The target was a long-chain-fatty-acyl-CoA reductase from Bacteroidota, or possibly one domain of it. The site lay along a tyrosine-rich helix and the loops nearby, and a 91-residue minibinder faced it with a β-sheet. All structures and binding effects described here were computed, and would need experiments to confirm them.

Target sequence: MNIKKRIGAFSKLGEILRNYFDKNKSKNNTFLNKWETEIEKQIAEQHFFNAWFTPENVEFALKSWAKLLTKQNIEKWLSGYKINEQKKPKNIGVILAGNIPLVGMHDFVSVLISGNNLIGKLSSKDDSLLKLMTAILCDIEPDFSGNIIFTNNILQNFDAVIATGSNNSARYFEYYFAKYPSLIRKNRNSIAILNGKESDKDLENLSNDVFLYFGLGCRSISKIYVPENYDFDKFFIAFDKWNFISKHNKYANNYDYYKSVYQMNKIGFLDNGFMLLKNDNQIYSPLAVIFYEYYSDIINLAPEINKNINEIQCVVSELNEIENSMPFGTTQNPHLCDYADNADTMKFLLNL

Starting binder: MRQLHFDPEEDFSGENIRELREAVKEIAEEVDDLDEAFERLEEAFERYDIIVEDSDKDYEEDEIVFALKNEEGKEYLLFWSEDLVAFFKIN

The predicted pose of the binder on its target:
């Protein structure tokens, strides 16, 4: 199957997803509406199998991929690579995480669009969403049916591995897959750098970078840098729209756990009833906790951040002194070329 | 069913670490809950006098890693998840 057919199939998948979310869609378009009931069912029911997969989070993930999968976006993404259509397909084992809906979707698209075969190891926490994407894709282009296998078992019969996981999972993956061509991505975290002059809207947008997907994953903010004498009252007011997050049992358990740990160890923290702020020079905060640090001069801060750039996925800031920063509210909307761990998955796949 | 990926018994140098290896296998077959697994594994480490050099529990992914050392200084990694328990020598 040539690259043009592969691009066309993923573009059509995107069209079906966009149609599902289109308020003005034609009710009579049976081709674009074929999957409506199954998509609706998946959105509504995932939380029964994984408490992190609320209908809102599943819907946000599907909307995000609906926006990304256009012919124009895919062609722009692929324009930076030399694609050899005569290369024989390799069997690519992909270890799929289950913490965020469709977290493995970018690897899924990358493997198949590069002309390789996917052997997907599903997480017990998400064994259905990529199967839905596969069912739709194979309905569009049946030739993909021979290129996709899912398993719940240990990966076998692969030529190369892509694995994304926690710090704990990465220790195992590095040991187990050492003898194969592999792309093993470790947890990263994201940071925000405030100037102290952010508007209420800026801080509201930042709260989305903190709380979308409950703050799970590498694109969620875990550390903020604030100017000296920063007043967190304005910050907490802007974040208050997320106070309902404390009604989620798993989130509340994490909040309660770390609050208890900090109290027992006599560690100072700020607390608004659903999130904890702790002064800490580390980047990697636990769920429900944001680390913060004061800075006096941005010129001195920027080099310090660059020392750790390999451990940072996203930097959000309005400060011009910070290279490659993103606008507030955008961390969970990566482009197709924004690779996890800044590891070029497409380059890995094309050079096998 | 949770899968087990254990190095061969020959790689487990010493009676205490070999007894631990079998105890971990039994715990993996009996226990599904992460906190119960962590407690049962810590009890086994104490029972067999195995040194725990580092431990980490990840509530986001429901995973545990233990870095272990036997009396001879041999190092082992025990990885525990809902889908997989792996126990292997690292030096």
């Amino acid at each position: 199957m040539n690259i043009k057919k592969r691009i066309g199939a993923f573009s059509k998948l995107g069209e079906i997803l966009r149609n599902y979310f289109d308020k003005n869609k034609s009710k009579n378009n049976t081709f674009l509406n074929k999957w409506e009931t199954e998509i609706e069912k998946q959105i509504a029911e995932q939380h029964f199998f994984n408490a992190w997969f609320t209908p809102e989070n599943v819907e946000f993930a599907l909307k995000s991929w609906a926006k990304l999968l256009t012919k124009q976006n895919i062609e722009k993404w692929l324009s930076g690579y030399k694609i050899n259509e005569q290369k024989k397909p390799k069997n690519i084992g992909v270890i799929l995480a289950g913490n965020i809906p469709l977290v493995g979707m970018h690897d899924f698209v990358s493997v198949l669009i590069s002309g390789n075969n996917l052997i997907g190891k599903l997480s017990s926490k998400d064994d259905s969403l990529l199967k839905l994407m596969t069912a739709i894709l194979c309905d569009i282009e049946p030739d993909f049916s021979g290129n996709i296998i899912f398993t719940n078992n240990i990966l076998q019969n692969f030529d190369a591995v892509i694995a994304t996981g926690s710090n704990n999972s990465a220790r195992y993956f590095e040991y187990y897959f050492a003898k194969y061509p592999s792309l093993i991505r470790k947890n990263r975290n994201s940071i925000a750098i405030l100037n102290g002059k952010e508007s209420d809207k800026d801080l509201e947008n930042l709260s989305n970078d903190v709380f979308l997907y409950f703050g799970l994953g590498c694109r969620s903010i875990s550390k903020i840098y604030v100017p000296e004498n920063y007043d967190f009252d304005k910050f907490f007011i802007a974040f208050d729209k997320w106070n309902f997050i404390s009604k989620h049992n798993k989130y509340a358990n994490n909040y309660d756990y770390y609050k208890s740990v900090y109290q027992m160890n006599k560690i100072g923290f700020l607390d608004n009833g659903f999130m904890l702020l702790k002064n800490d020079n580390q980047i990697y905060s636990p769920l429900a906790v944001i680390f913060y640090e004061y800075y006096s001069d941005i010129i001195n801060l920027a080099p310090e951040i660059n020392k750790n750039i390999n451990e940072i996925q996203c930097v959000v800031s309005e400060l011009n002194e910070i290279e490659n920063s993103m606008p507030f509210g955008t961390t969970q909307n990566p482009h197709l070329c924004d690779y996890a761990d800044n590891a070029d998955t497409m380059k890995f796949l094309l050079n096998l | 069913m949770r899968q087990l990926h254990f190095d061969p018994e020959e790689d487990f140098s010493g009676e205490n670490i070999r007894e631990l290896r079998e105890a971990v296998k039994e715990i993996a077959e009996e226990v599904d809950d992460l906190d119960e697994a962590f407690e049962r594994l810590e009890e086994a480490f104490e029972r067999y006098d195995i040194i725990v050099e580092d431990s980490d529990k990840d509530y986001e992914e429901d995973e545990i890693v233990f870095a272990l050392k036997n009396e001879e200084g041999k190092e082992y990694l025990l990885f525990w998840s809902e889908d997989l328990v792996a126990f292997f020598k690292i030096n």

Each variant was compared with its parent, the best design up to that point. The first change was D62S, in the binder's third strand, where Asp62 formed a salt bridge with target Lys125. Predicted affinity was essentially unchanged, and the parent was kept. Ser62 made no lasting contact, the binder shifted, and its Leu77 came off target Arg171. The salt bridge therefore seemed dispensable here.

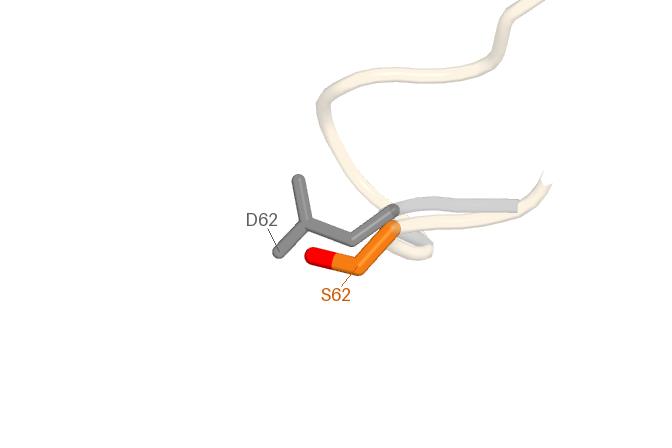
D62S with the old binder laid onto the new pose, the old side chain gray and the new one orange; target residues, blue in these close-ups, are too distant to appear here. These views use one predicted model apiece and draw its polar contacts as dashes; the description keeps to bonds found in a majority of the models.

Binder His5, in the first strand, packed against target Ile154 and Tyr176. Changing it with H5F was predicted to weaken binding. No reliable pose emerged, so the cause was uncertain, though phenylalanine is larger than histidine and lacks its hydrogen-bonding nitrogens.

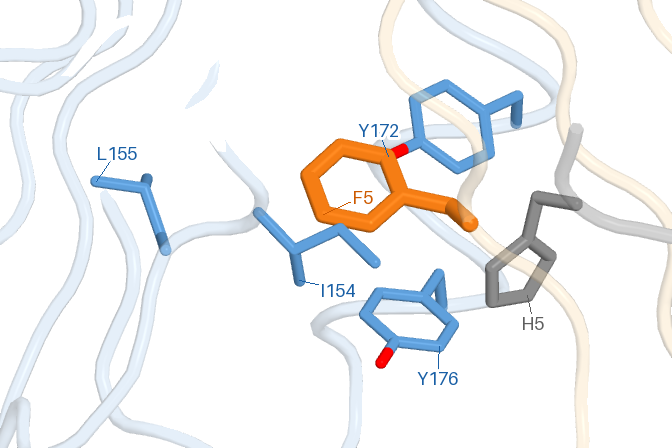
H5F with target Ile154, Leu155, Tyr172 and Tyr176.

E63Q replaced a third-strand glutamate that hydrogen-bonded to target Ser166. This variant was inferior by the score. Glutamine keeps the length while dropping the charge, but the model could not place the binder confidently, leaving no contacts to explain the result.

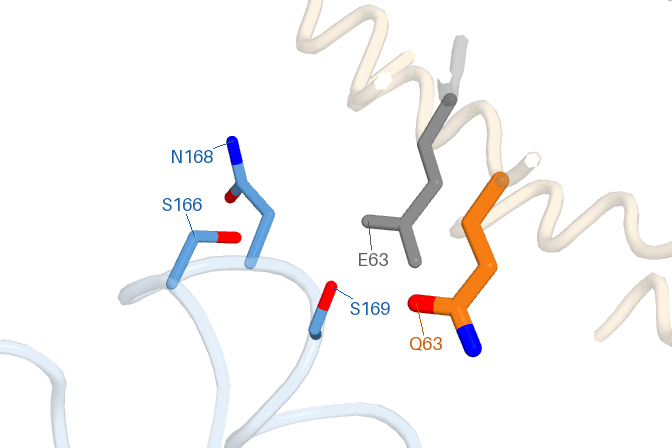
E63Q with target Ser166, Asn168 and Ser169.

In the fourth strand, F79Y added a hydroxyl to a ring that rested on target Asn168, Ser169 and Tyr172. The modelled interface improved, and this variant became the parent. Tyr79 kept all three contacts, while binder Gln3 lost its hydrogen bond to target Asn153. A hydroxyl may suit these partly polar surroundings, although no new hydrogen bond from it accounted for the gain.

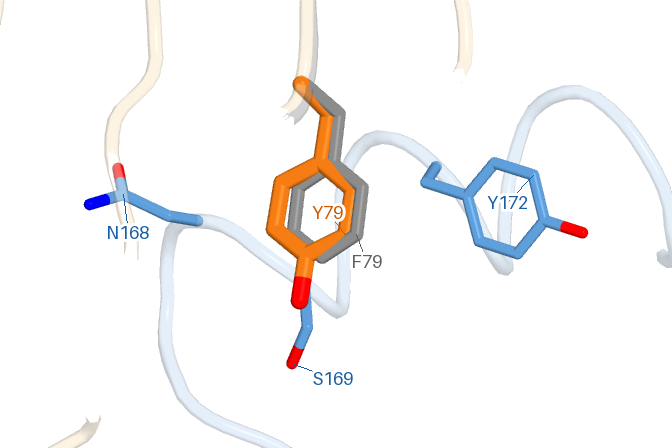
F79Y with target Asn168, Ser169 and Tyr172.

V65L lengthened a third-strand side chain that packed on target Asn168. Predicted affinity fell. Leu65 reached Arg171 as well, and binder Ile90 met target Tyr175, but the binder lost its His5 contact with Tyr172, its Asp7 hydrogen bond to Tyr175 and its Leu77 packing on Arg171. The extra bulk probably disturbed how the sheet sat on the helix.

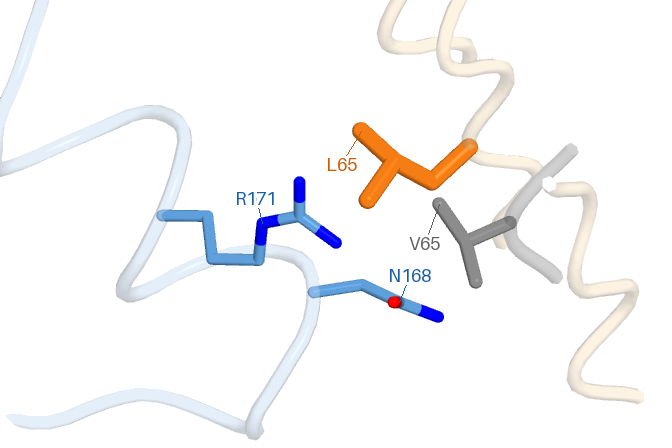
V65L with target Asn168 and Arg171.

Binder Ala86, in the fifth strand, lay against target Tyr172. With A86S, predicted affinity was lower. Serine still touched that ring, but binder His5 no longer did, Tyr79 left target Asn168, and the Glu61 backbone lost its hydrogen bond to target Lys125. A hydroxyl may fit poorly in this close contact with an aromatic ring.

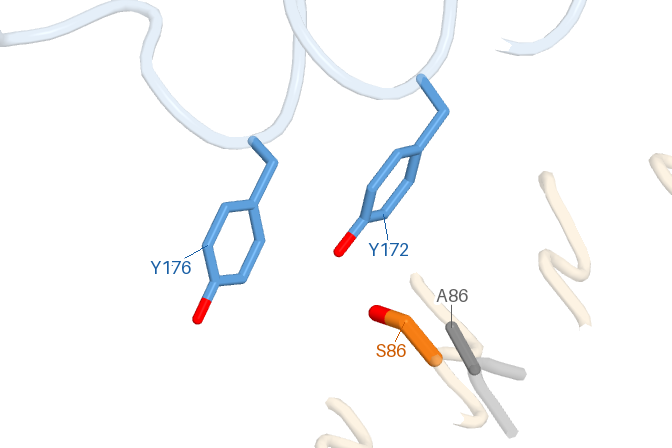
A86S with target Tyr172 and Tyr176.

E63S returned to the glutamate that bonded to target Ser166. It was predicted to strengthen binding and was carried forward alongside F79Y. Ser63 hydrogen-bonded to target Asn168, while binder Glu61 took over Ser166, packing on it and bonding to both its side chain and backbone. Since glutamine had not helped, the benefit probably came from shortening the side chain and making room for Glu61, rather than from charge removal alone.

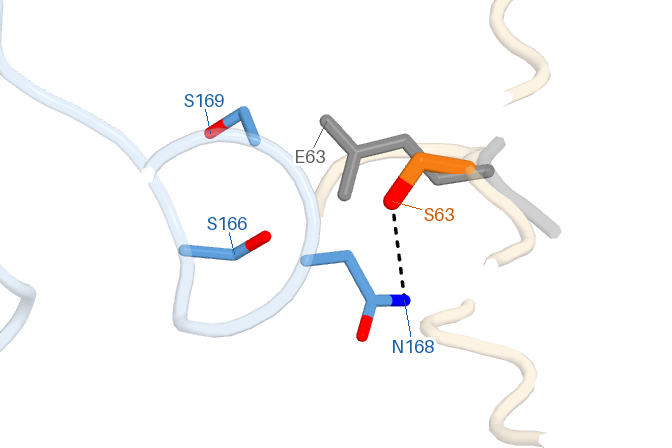
E63S with target Ser166, Asn168 and Ser169.

E82P put proline into a binder loop, where Glu82 hydrogen-bonded to target Ser124. The modelled interface deteriorated sharply. Pro82 had no steady partner, and although binder Ile90 gained Tyr175, the links from His5 to target Tyr172, Asp7 to Tyr175 and Glu61 to Lys125 all disappeared. Proline cannot supply the lost hydrogen bond, and its rigid backbone may also have reshaped the loop.

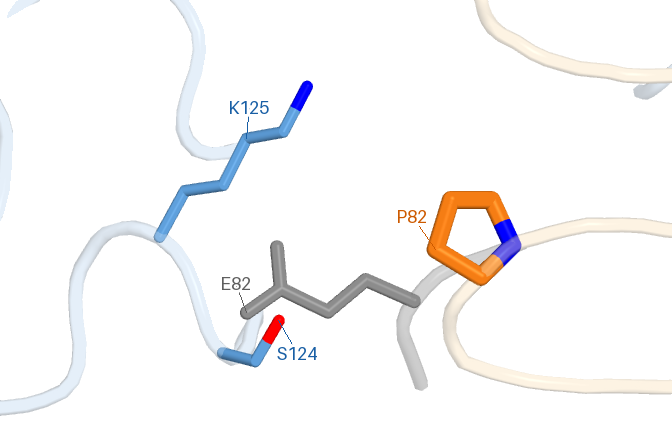
E82P with target Ser124 and Lys125.

H5D changed a histidine that by now packed on target Ile154, Tyr172 and Tyr176, hydrogen-bonded to Tyr172, and bonded through its backbone to Tyr176. Predicted affinity dropped steeply. The binder moved, bringing Asp5 against target Ser124, where it bonded to the backbone. Binder Asp7, Leu77 and Leu84 lost their contacts with Tyr175, Arg171 and Ile154, respectively. A short, charged side chain was probably a poor substitute for a ring among these hydrophobic and aromatic residues.

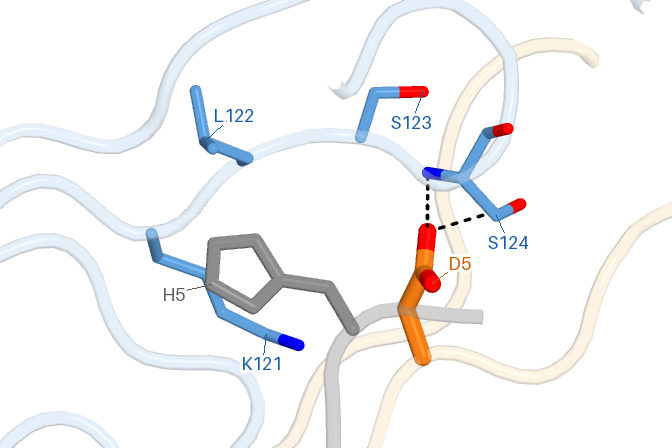
H5D with target Lys121, Leu122, Ser123 and Ser124, the old binder laid onto the new pose.

Binder Leu77 packed against target Arg171 from the fourth strand. The L77K variant was far inferior by the score. It gave no trustworthy pose, but placing a positive charge beside arginine plausibly replaced packing with repulsion.

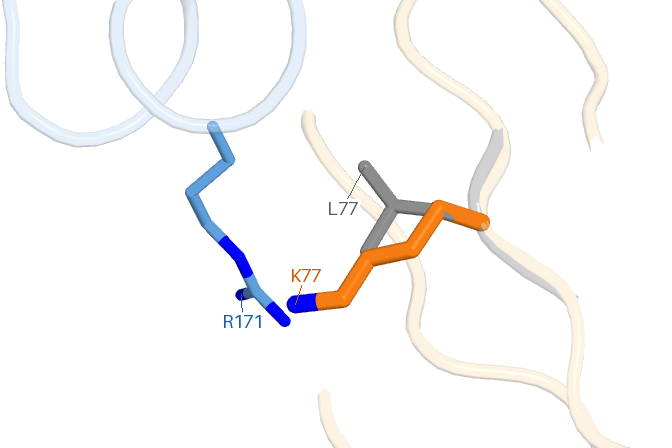
L77K with target Arg171, the variant laid onto the parent's pose.

D56N swapped an acid for an amide in the second strand, where Asp56 packed on and hydrogen-bonded to target Asn168. Predicted affinity rose, and the change joined F79Y+E63S in the parent. Asn56 retained both interactions and added a hydrogen bond from its own backbone to Asn168. An amide can both donate and accept hydrogen bonds, which may have let this segment settle more closely against the target's asparagine.

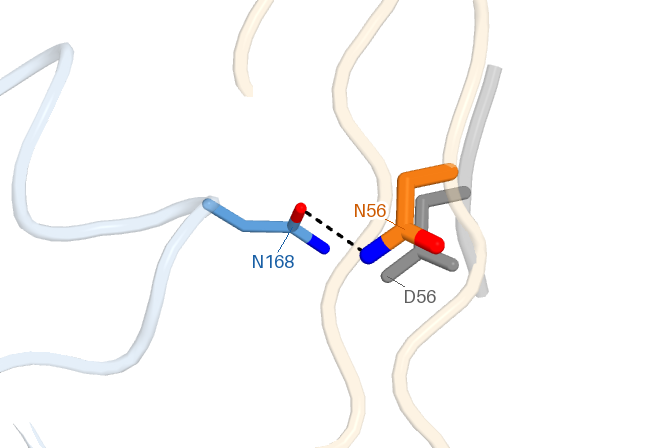
D56N with target Asn168.

L84F introduced a ring in the fifth strand, where Leu84 touched target Ile154 and Tyr172. The change was predicted to weaken binding. Phe84 kept only Tyr172. New contacts from binder Gln3 to the target's Asn152 backbone and from Ile90 to Tyr175 came with the loss of His5 packing on Tyr172, its backbone bond to Tyr176, and the Asp7 bond to Tyr175. The ring was probably too bulky for the space that leucine filled.

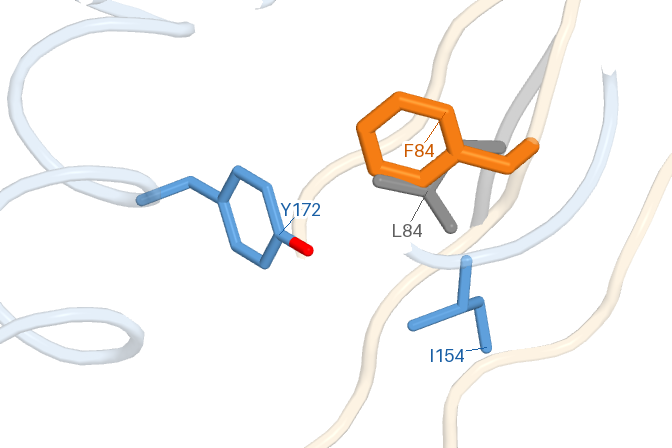
L84F with target Ile154 and Tyr172.

H5D was then tried in this newer parent, where His5 had the same contacts with target Ile154, Tyr172 and Tyr176. Predicted affinity was much lower. The pose shifted again, this time leaving Asp5 without a stable partner, while binder Asp7 lost target Tyr175 and Phe88 lost Tyr176. Taken with the phenylalanine result, this suggested that the position needed histidine's combination of a compact ring and polar atoms.

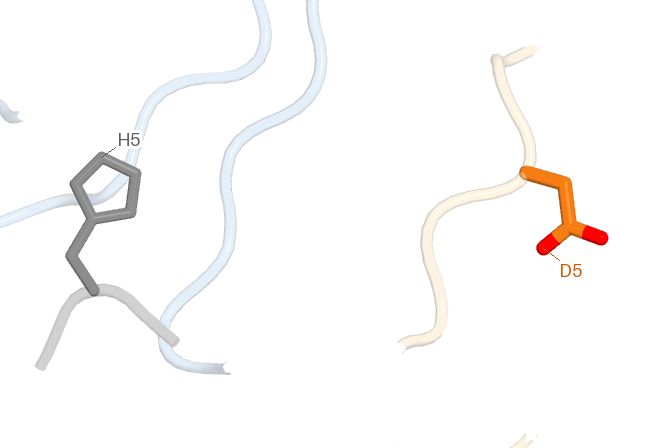
H5D with the old binder laid onto the new pose and no target residue near enough to be drawn.

A67V enlarged a third-strand alanine that only grazed target Arg171. The modelled interface deteriorated. Valine hardly touched Arg171 either. Binder Leu77 gained packing on target Tyr172 and Tyr175, and Ile90 on Tyr175, but His5 lost its Tyr172 interactions and its backbone bond to Tyr176. The branched side chain may have nudged its neighbours and so displaced the histidine indirectly.

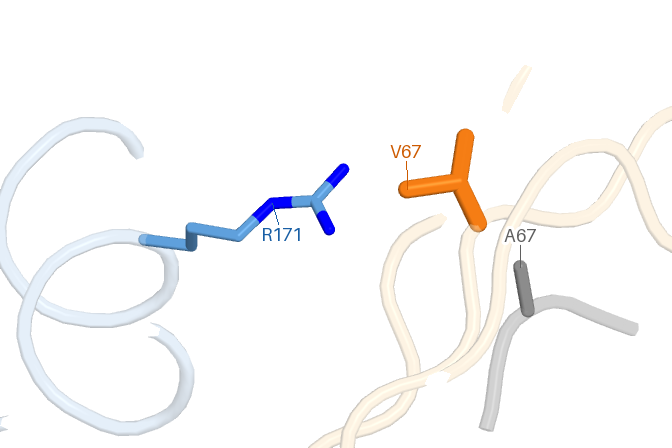
A67V with target Arg171.

The best design overall carried D56N+E63S+F79Y. It had a confidently modelled interface and was far superior to the starting binder by the score.

Final binder: MRQLHFDPEEDFSGENIRELREAVKEIAEEVDDLDEAFERLEEAFERYDIIVEDSNKDYEEDSIVFALKNEEGKEYLLYWSEDLVAFFKIN

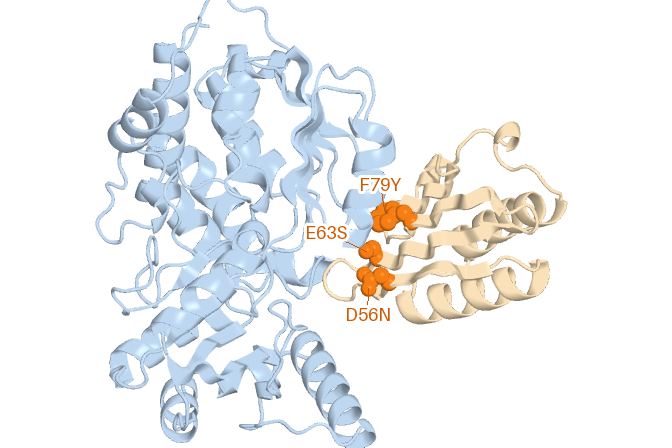
The final complex, with the target pale blue, the binder pale orange and the side chains that differ from the start shown as orange spheres.

For this target, the predictions favored a close fit around Ile154, Tyr172, Tyr175 and Tyr176. The binder supplied it with histidine at position 5, leucine at 84, alanine at 86 and phenylalanine at 88, with Asp7 hydrogen-bonding at the edge. Around target Asn168, neutral polar side chains were preferred, namely Asn56, Ser63 and Tyr79, with Glu61 bonding to target Ser166 and Ser169. Target Arg171 was met by the binder's nonpolar Leu77 and acidic Asp54, and target Ser124 by Glu82 and Asp83. Binder Glu60 also reached target Leu216, Gly217 and Tyr284, though positions 7, 54, 60, 61, 83 and 88 were never tested directly.

The predictions argued against extra bulk at binder positions 65, 67 and 84, serine at 86, glutamine at 63, lysine at 77, proline at 82, and either phenylalanine or aspartate at 5. New contacts elsewhere did not compensate in any variant that pulled binder His5 off target Tyr172, which made that pairing the clearest one to preserve.